Side-chain swaps in a nanobody against a DUF3349 protein

The target is a DUF3349 domain-containing protein from Chloroflexota.

Target sequence: MMPSKENMSEYFQRLLKVLQCAFTVPLWKEEYLPLIYYLYEETDLTEREVAFIVGQLISSNYMDVIHDVSEARTDFEPDENDMEELITRLEGCGFGAWAKDSIGYK

Starting nanobody, numbered sequentially rather than by an antibody scheme: QVQLVESGGRLVQTGGSLRLSCAASGDTSNIGSLGWFRQAPGKEREFVAAIRVLNGKTYYADSVAGRFTISRDNAKNTVALQMNSLKPEDTAIYYCAARVRIGLYEYENYWGQGTQVTVSS

Computed backbone of the complex, before any changes:
């Protein structure tokens, strides 16, 4: 069965709500590339899981987002100010609590 | 407080080129980024390209990378989008956008009225 918004687990539903709190769509690539980088580096999410959840956030197809994940892994150089802003926004929306509660799922 | 006026949208053939322009006016001192989004019929508005004002870094959607080039004339507060190797799937209303800093970690988006680009086969 293919993953979908309707079949999304509570783990991903809670993450999506955190991201929707932190960001107003439509997102600029300068905002979601740092998000992709951060999620991949700071969680146990796989590339496919990061592409899935960011795709849900920005209403974009998986194939476009998986290419952005590849870019974030290989060619993206984090801007310190962008990352500080991102972390502050995510923490203000409960990212830390989500991450802590989900340790057992990995 | 920022006004954005796009120009240059028209009908072109597949494989053709087109250059869009956007002039920013008003209170432009806190613009952090200028860019382009597009919306095709029945689809959500999607990111196309952006340029950060302070460092000139450019960003492109994967679907346009290598074909489109964003540039900015700092002296005139204008941003342009050079679109090469156009495809029918590039058909959309193209919106100029500005991301304006209004506080610590707070931004506001401003949008132009849009300009229609139609790519025929």
């Amino acid at each position: 069965m293919m993953p979908s918004k309707e079949n999304m687990s509570e783990y991903f539903q809670r993450l999506l709500k955190v991201l929707q709190c932190a960001f107003t769509v439509p997102l600029w690539k300068e905002e979601y590339l740092p998000l992709i980088y951060y999620l991949y580096e700071e969680t146990d999410l796989t590339e496919r899981e990061v592409a899935f959840i960011v795709g849900q956030l920005i209403s974009s197809n998986y194939m476009d987002v998986i290419h952005d994940v590849s870019e974030a892994r290989t060619d993206f150089e984090p801007d310190e100010n962008d990352m500080e802003e991102l972390i502050t926004r995510l923490e203000g929306c409960g990212f830390g609590a989500w991450a802590k509660d989900s340790i057992g799922y990995k | 407080q920022v006004q954005l006026v796009e120009s240059g949208g028209r009908l072109v053939q597949t494989g053709g080129s087109l250059r869009l322009s956007c002039a920013a006016s008003g209170d432009t001192s806190n613009i952090g980024s200028l860019g382009w989004f597009r919306q095709a019929p029945g689809k959500e508005r999607e990111f196309v390209a952006a340029i950060r004002v302070l460092n000139g870094k450019t960003y492109y959607a994967d679907s346009v990378a290598g074909r489109f080039t964003i540039s900015r004339d700092n002296a005139k507060n204008t941003v342009a989008l050079q679109m090469n190797s156009l495809k029918p799937e590039d058909t959309a209303i193209y919106y100029c956008a500005a991301r304006v800093r209004i506080g610590l970690y707070e931004y506001e988006n401003y949008w132009g009225q849009g300009t229609q680009v139609t790519v025929s086969s």

All structures and effects described here come from computer prediction, not measurement, and real binding may differ.

Each step is compared with the reference, the best design so far, initially the starting nanobody. The first makes the swaps T28I in CDR1 and E106T in CDR3, where neither old residue keeps up a contact with the target. After T28I/E106T, the binder is predicted to hold on about as tightly as the reference does. The new residues make no lasting contacts either, which probably explains the indifference. The reference stays.

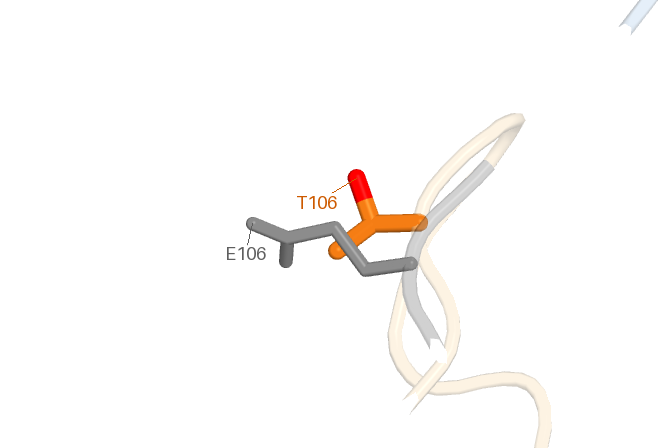
E106T, with the old side chain gray and the new one orange; target residues, blue in these close-ups, are too distant to appear. In every panel, a dashed line is a polar contact in that particular model; the text goes by what most predictions agree on, which may be fewer bonds.

Step two is S33H/Y105F. S33 in CDR1 rests against target W28 and hydrogen-bonds to target E30, while Y105 in CDR3 lies against target E85. The variant is predicted to be strongly affinity-lowering, and no reliable binding arrangement emerges. Histidine may be too large for serine's place, and phenylalanine lacks tyrosine's hydroxyl, but a paired swap cannot tell us which matters.

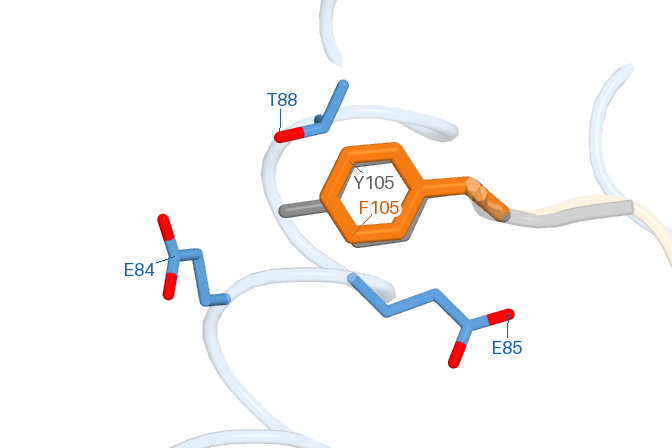
Y105F on the reference pose, with target E84, E85 and T88.

Step three, R99I/N109D, changes CDR3. R99 lies against target W28 and E31, forming a salt bridge with the latter, and N109 hydrogen-bonds to that same tryptophan. The predicted binding verdict: much worsened, with no dependable pose. Removing a positive charge and adding a negative one both plausibly work against this acidic patch of the target.

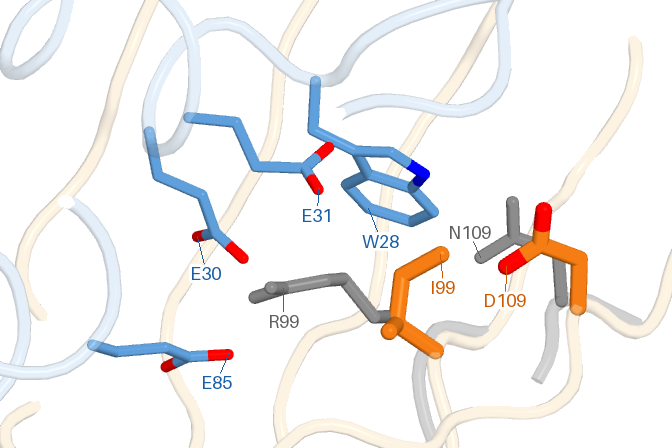
R99I/N109D on the reference pose, with target W28, E30, E31 and E85.

Next is A97Y/Y105N, also in CDR3. A97 sits against target W28, and Y105 against target E85. After these swaps, the binder is expected to hold on far more loosely than the reference does, and its placement becomes uncertain. A tyrosine at 97 may fill space that the target's tryptophan needs, while asparagine at 105 offers less surface than the ring it replaces.

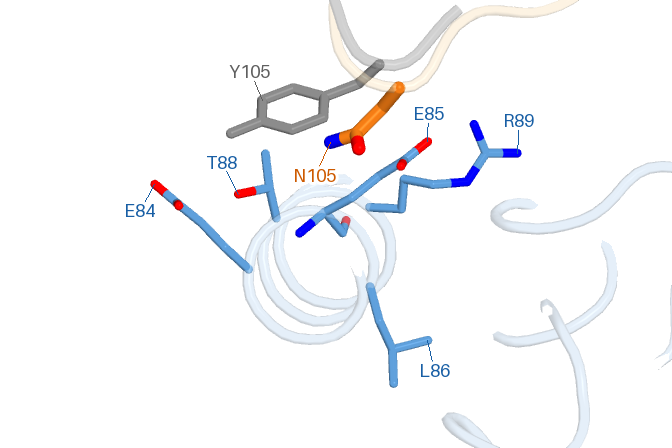
Y105N on the reference pose, near target E84, E85, T88 and R89.

Step five combines L34F in CDR1 with N109D. L34 only grazes target W28, the residue to which N109 hydrogen-bonds. The variant is modelled as sharply affinity-lowering, without a trustworthy pose. Aspartate can accept hydrogen bonds but brings a charge that may be unwelcome here. The bulkier F34 could equally disturb the base of CDR1.

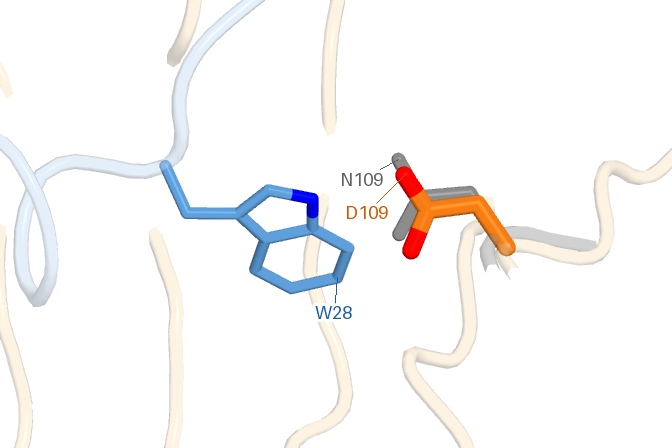
N109D on the reference pose, beside target W28.

In N55G/R99I, the CDR2 residue N55 has no regular partner on the target, whereas R99 meets target W28 and E31. The computed verdict on binding: greatly worsened. No convincing complex forms. The lost arginine and its salt bridge are the likelier cause, although glycine could also make CDR2 more flexible.

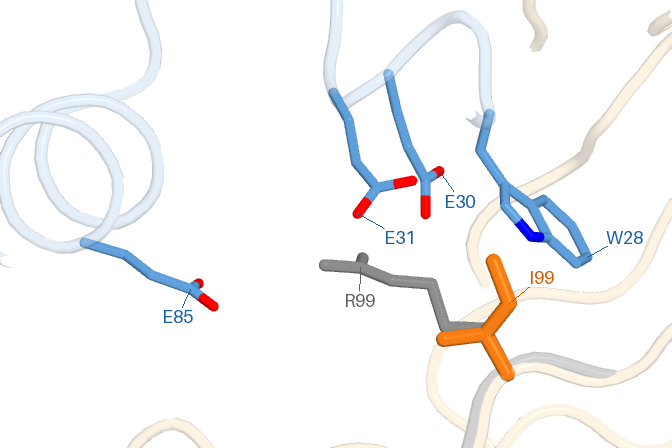
R99I on the reference pose, with target W28, E30, E31 and E85.

Step seven pairs G32V, at a CDR1 position without persistent target contact, with R99M at the salt bridge to target E31. The binder is predicted to grip far more loosely than the reference, and it finds no settled position. Methionine is long and flexible like arginine but uncharged, so length alone may not suffice. Valine might also strain a backbone shape that glycine allows.

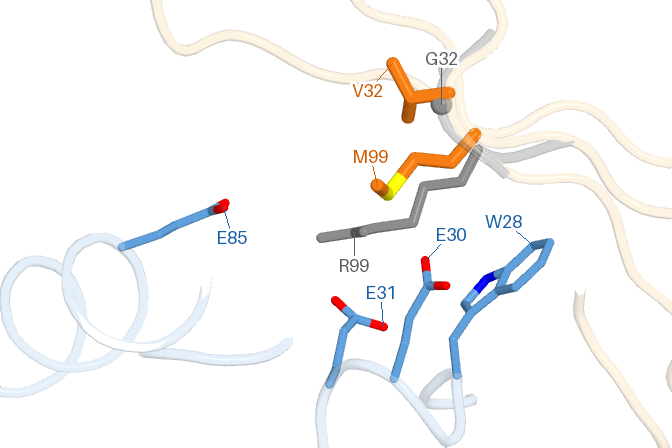
R99M/G32V on the reference pose, with target W28, E30, E31 and E85.

Now take A50Y/A98L. A50 in CDR2 lies against target W28, and A98 in CDR3 just brushes it. This variant is expected to be heavily affinity-lowering, and it cannot be placed with confidence. Both swaps add bulk near the tryptophan, which suggests that the alanines are useful because they leave room.

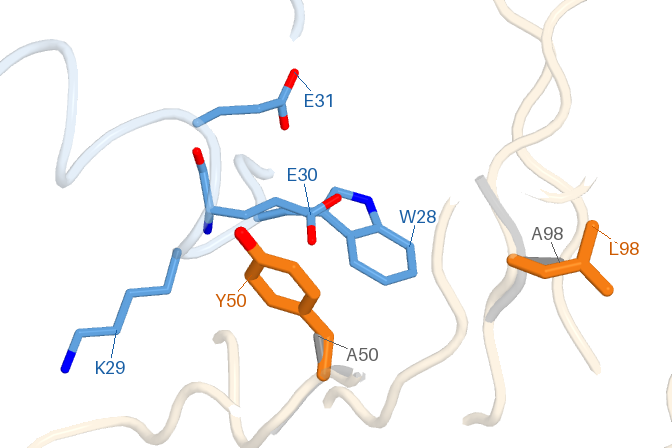
A50Y/A98L on the reference pose, with target W28, K29, E30 and E31.

Step nine is L54S/R99K. L54 in CDR2 makes no sustained target contact, while R99 touches target W28 and pairs with target E31. The predicted binding verdict: improved. K99 keeps those contacts and adds a salt bridge to target E30, as does the binder's R52. S54 stays out of contact. Lysine preserves a positive charge on a long stem, which seems to suit this site, though the gain could also come indirectly from S54. This variant becomes the reference.

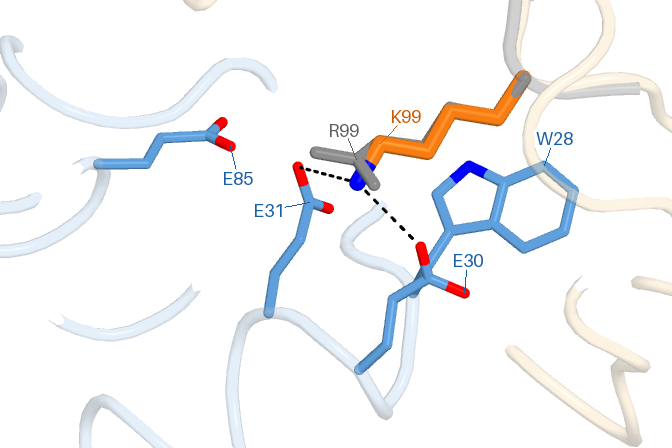
R99K with target W28, E30, E31 and E85.

From there comes S33R/Y59F. S33 touches target W28 and hydrogen-bonds to target E30, and Y59 in CDR2 lies along target K29 and E30. After S33R/Y59F, the modelled hold is far looser than the reference's. Yet R33 forms salt bridges with target E30 and D82, F59 keeps the tyrosine's contacts, and binder Y107 gains contact with target E85. Meanwhile K99 loses its bridge to target E30 and its packing against E31, and Y105 loses a backbone hydrogen bond to target R89. The new arginine may compete with K99, so added salt bridges need not be a net gain.

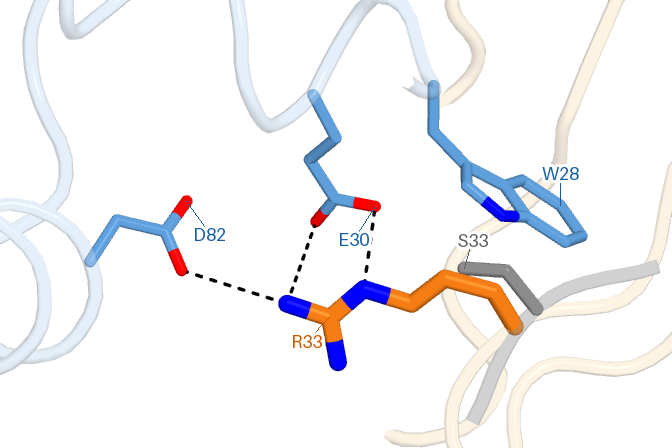
S33R with target W28, E30 and D82.

Step eleven is T28I/K99R. Binder T28 has no stable target contact, and K99 lies against target W28 and E31, bridging to E30 and E31. The variant is predicted to be affinity-enhancing. R99 keeps all of this and also pairs with target E85, despite coming near the like-charged target R89. I28 remains out of contact. Arginine's broad charged tip may help it serve several glutamates, but the starting design had arginine too, so the surrounding sequence probably matters. This is the new reference, with S54 and I28 carried forward.

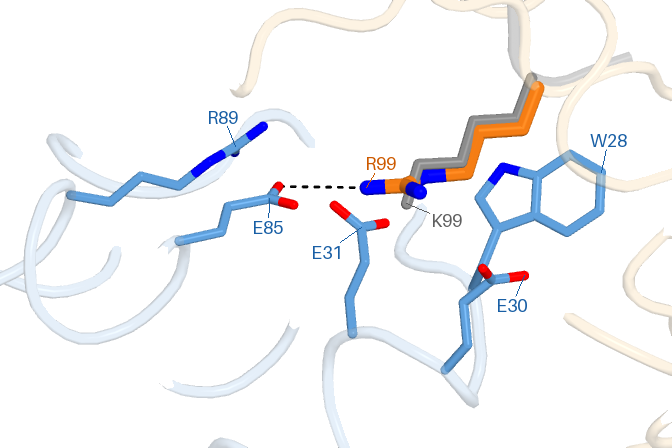
K99R with target W28, E30, E31, E85 and R89.

Consider Y59G/Y107W. Y59 covers target K29 and E30, and Y107 in CDR3 leans on target E85. The expected binding verdict: worsened. G59 hardly reaches target K29, and W107 hydrogen-bonds to target E85 in place of the earlier packing. The new bond apparently does not make up for the lost aromatic contacts.

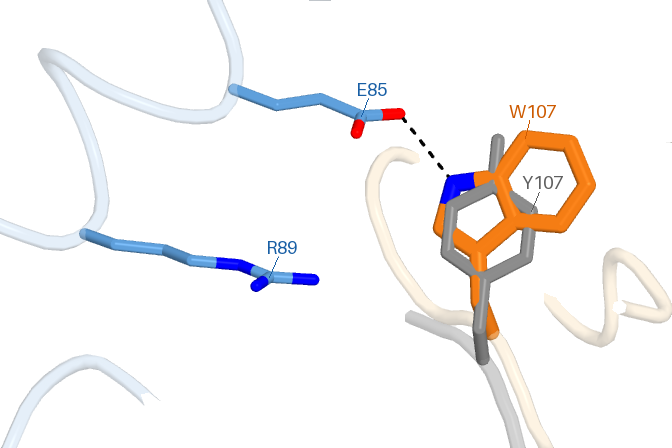
Y107W with target E85 and R89.

Step thirteen is L34V/R99T. L34 skims target W28, while R99 touches it and bridges target E30, E31 and E85. The binder is predicted to hold on much more weakly than the reference does, with no credible pose. Threonine is polar but short and neutral, so it is unlikely to replace those bridges. The share due to V34 is unknown.

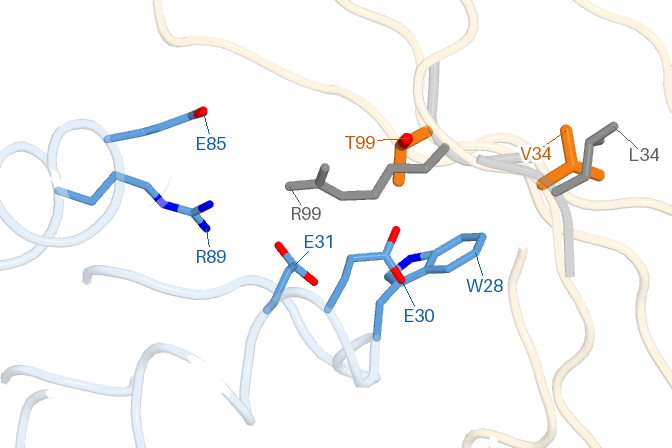
R99T/L34V with target W28, E30, E31, E85 and R89.

In Y59I/A98M, the old tyrosine rests on target K29 and E30, and the alanine is at the edge of target W28. The variant is computed to be strongly affinity-lowering. The binder shifts on the target, I59 keeps only the contact with K29, and M98 still scarcely meets W28. A branched side chain may be a poor substitute for the flat ring, or methionine may push CDR3 out of shape.

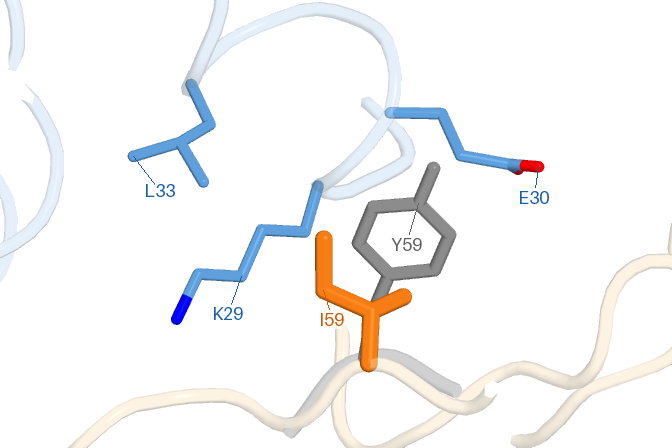
Y59I with target K29, E30 and L33.

Step fifteen is G35R/Y105Q. G35 in CDR1 lightly touches target W28. In the present reference, Y105 lies across target E84, E85 and T88 and hydrogen-bonds to E84. The predicted verdict on binding: much worsened, with the placement unresolved. Arginine probably crowds the space that glycine leaves for the tryptophan, and glutamine lacks a ring to lay on the target's helix.

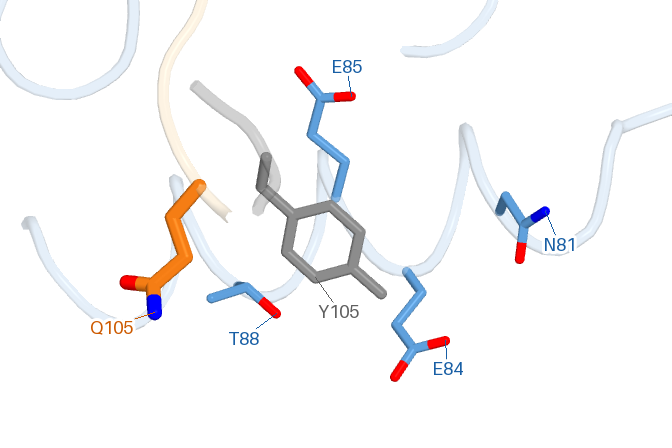
Y105Q on the reference pose, with target N81, E84, E85 and T88.

S33H/A50Y changes two residues that flank target W28, with S33 also bonded to target E30. After these swaps, the binder's expected hold is far looser than the reference's, and no clear binding mode remains. Each swap has appeared before with another partner and fared similarly, which is consistent with crowding around the tryptophan, though neither is tested alone.

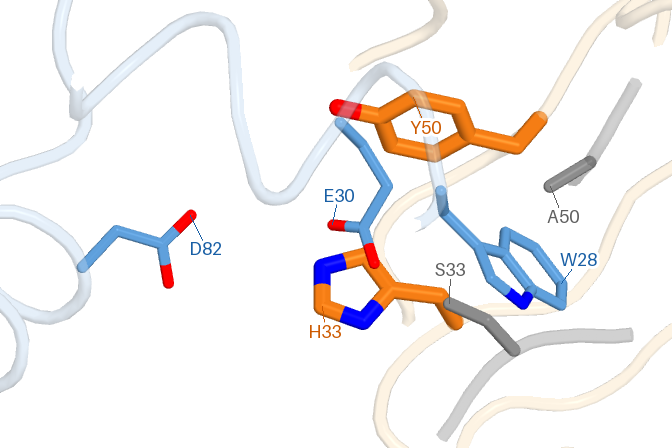
S33H/A50Y with target W28, E30 and D82.

Step seventeen, R99L/Y105N, replaces the arginine that bridges target E30, E31 and E85 and the tyrosine that covers target E84, E85 and T88. The variant is modelled as severely affinity-lowering. The binder adopts a different pose, with L99 against target P26, L27 and W28, and N105 hydrogen-bonded to target S59. These contacts probably reflect the loss of the original anchors more than a useful alternative site.

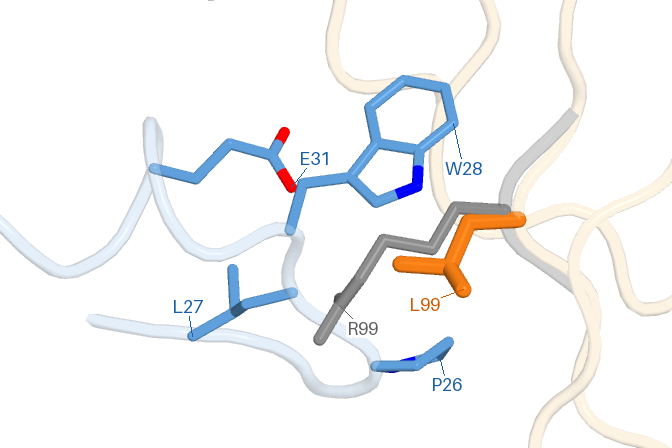
R99L, with the old binder laid onto the variant's pose, near target P26, L27, W28 and E31.

Then comes A97M/Y105H. A97 adjoins target W28, and Y105 bonds to target E84 while lying over E85 and T88. The computed binding verdict: greatly worsened, and the pose is unreliable. As with tyrosine earlier, methionine at 97 may intrude on the tryptophan. Histidine keeps a ring at 105 but has a shorter reach.

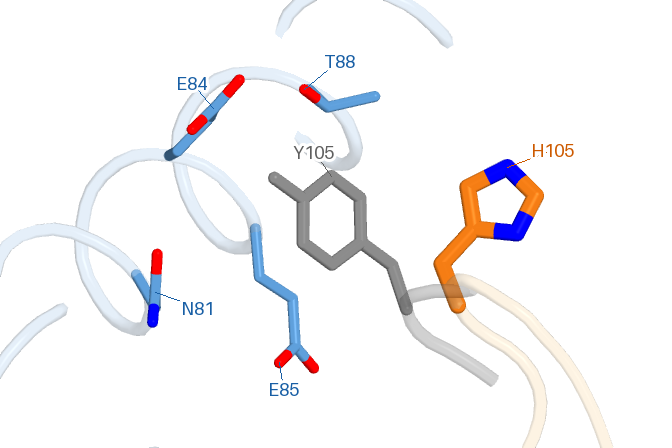
Y105H on the reference pose, with target N81, E84, E85 and T88.

Step nineteen is G35F/R99Y. G35 is in slight contact with target W28, and R99 links that tryptophan with the target's glutamates. The binder is predicted to hold on far more loosely than the reference does, with no well-defined complex. Aromatic rings might seem good partners for tryptophan, but F35 likely takes its space, and Y99 cannot form salt bridges.

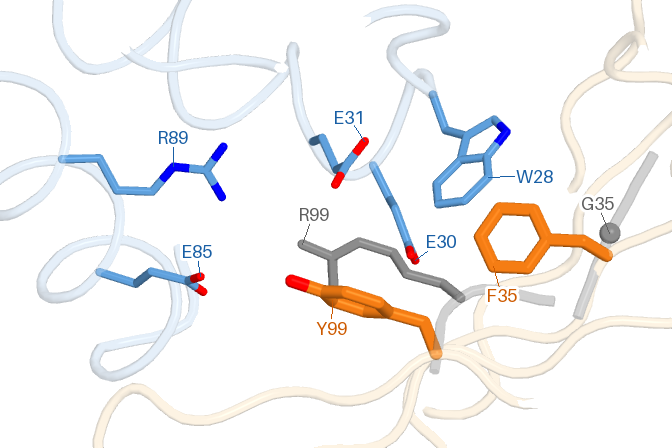
R99Y/G35F with target W28, E30, E31, E85 and R89.

The best design overall is the reference from step eleven: QVQLVESGGRLVQTGGSLRLSCAASGDISNIGSLGWFRQAPGKEREFVAAIRVSNGKTYYADSVAGRFTISRDNAKNTVALQMNSLKPEDTAIYYCAARVRIGLYEYENYWGQGTQVTVSS

It has a confidently modelled interface and is predicted to bind far better than the start, yet differs only by T28I/L54S. Neither residue keeps a target contact, and T28I made no evident difference when paired with E106T. The swaps may act through loop shape, but the contacts do not establish how.

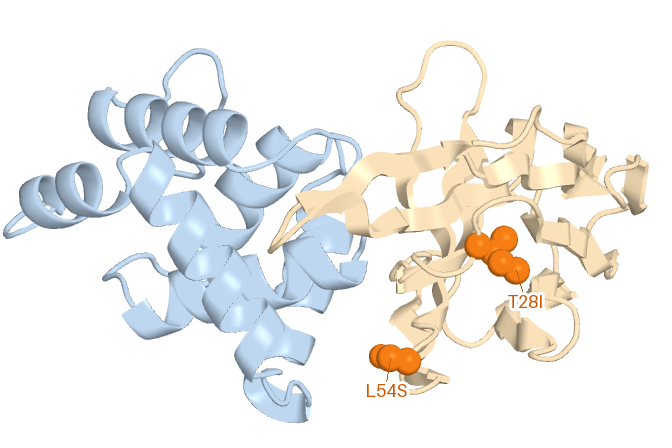
The final complex, with the target pale blue, the binder pale orange and side chains that differ from the start as orange spheres.

For this target, the predictions favor leaving room for its W28. Small binder residues, S33, G35, A50 and A97, border that tryptophan, and N109 hydrogen-bonds to it. The framework aromatics F37, F47 and W111, never varied here, between them cover target P26 through K29.

The predictions also favor a long, positive side chain, arginine or lysine, at binder position 99 facing target E30 and E31, supported by binder R52 pairing with target E30 and D82. Tyrosines appear well suited at binder position 59, over target K29 and E30, and at 105 and 107 along the helix carrying target E85. The changes to avoid are added bulk around the tryptophan, a neutral residue at 99, aspartate at 109, a competing arginine at 33 and loss of those tyrosines. Because every step changes two residues, these preferences are inferred from patterns across the pairs.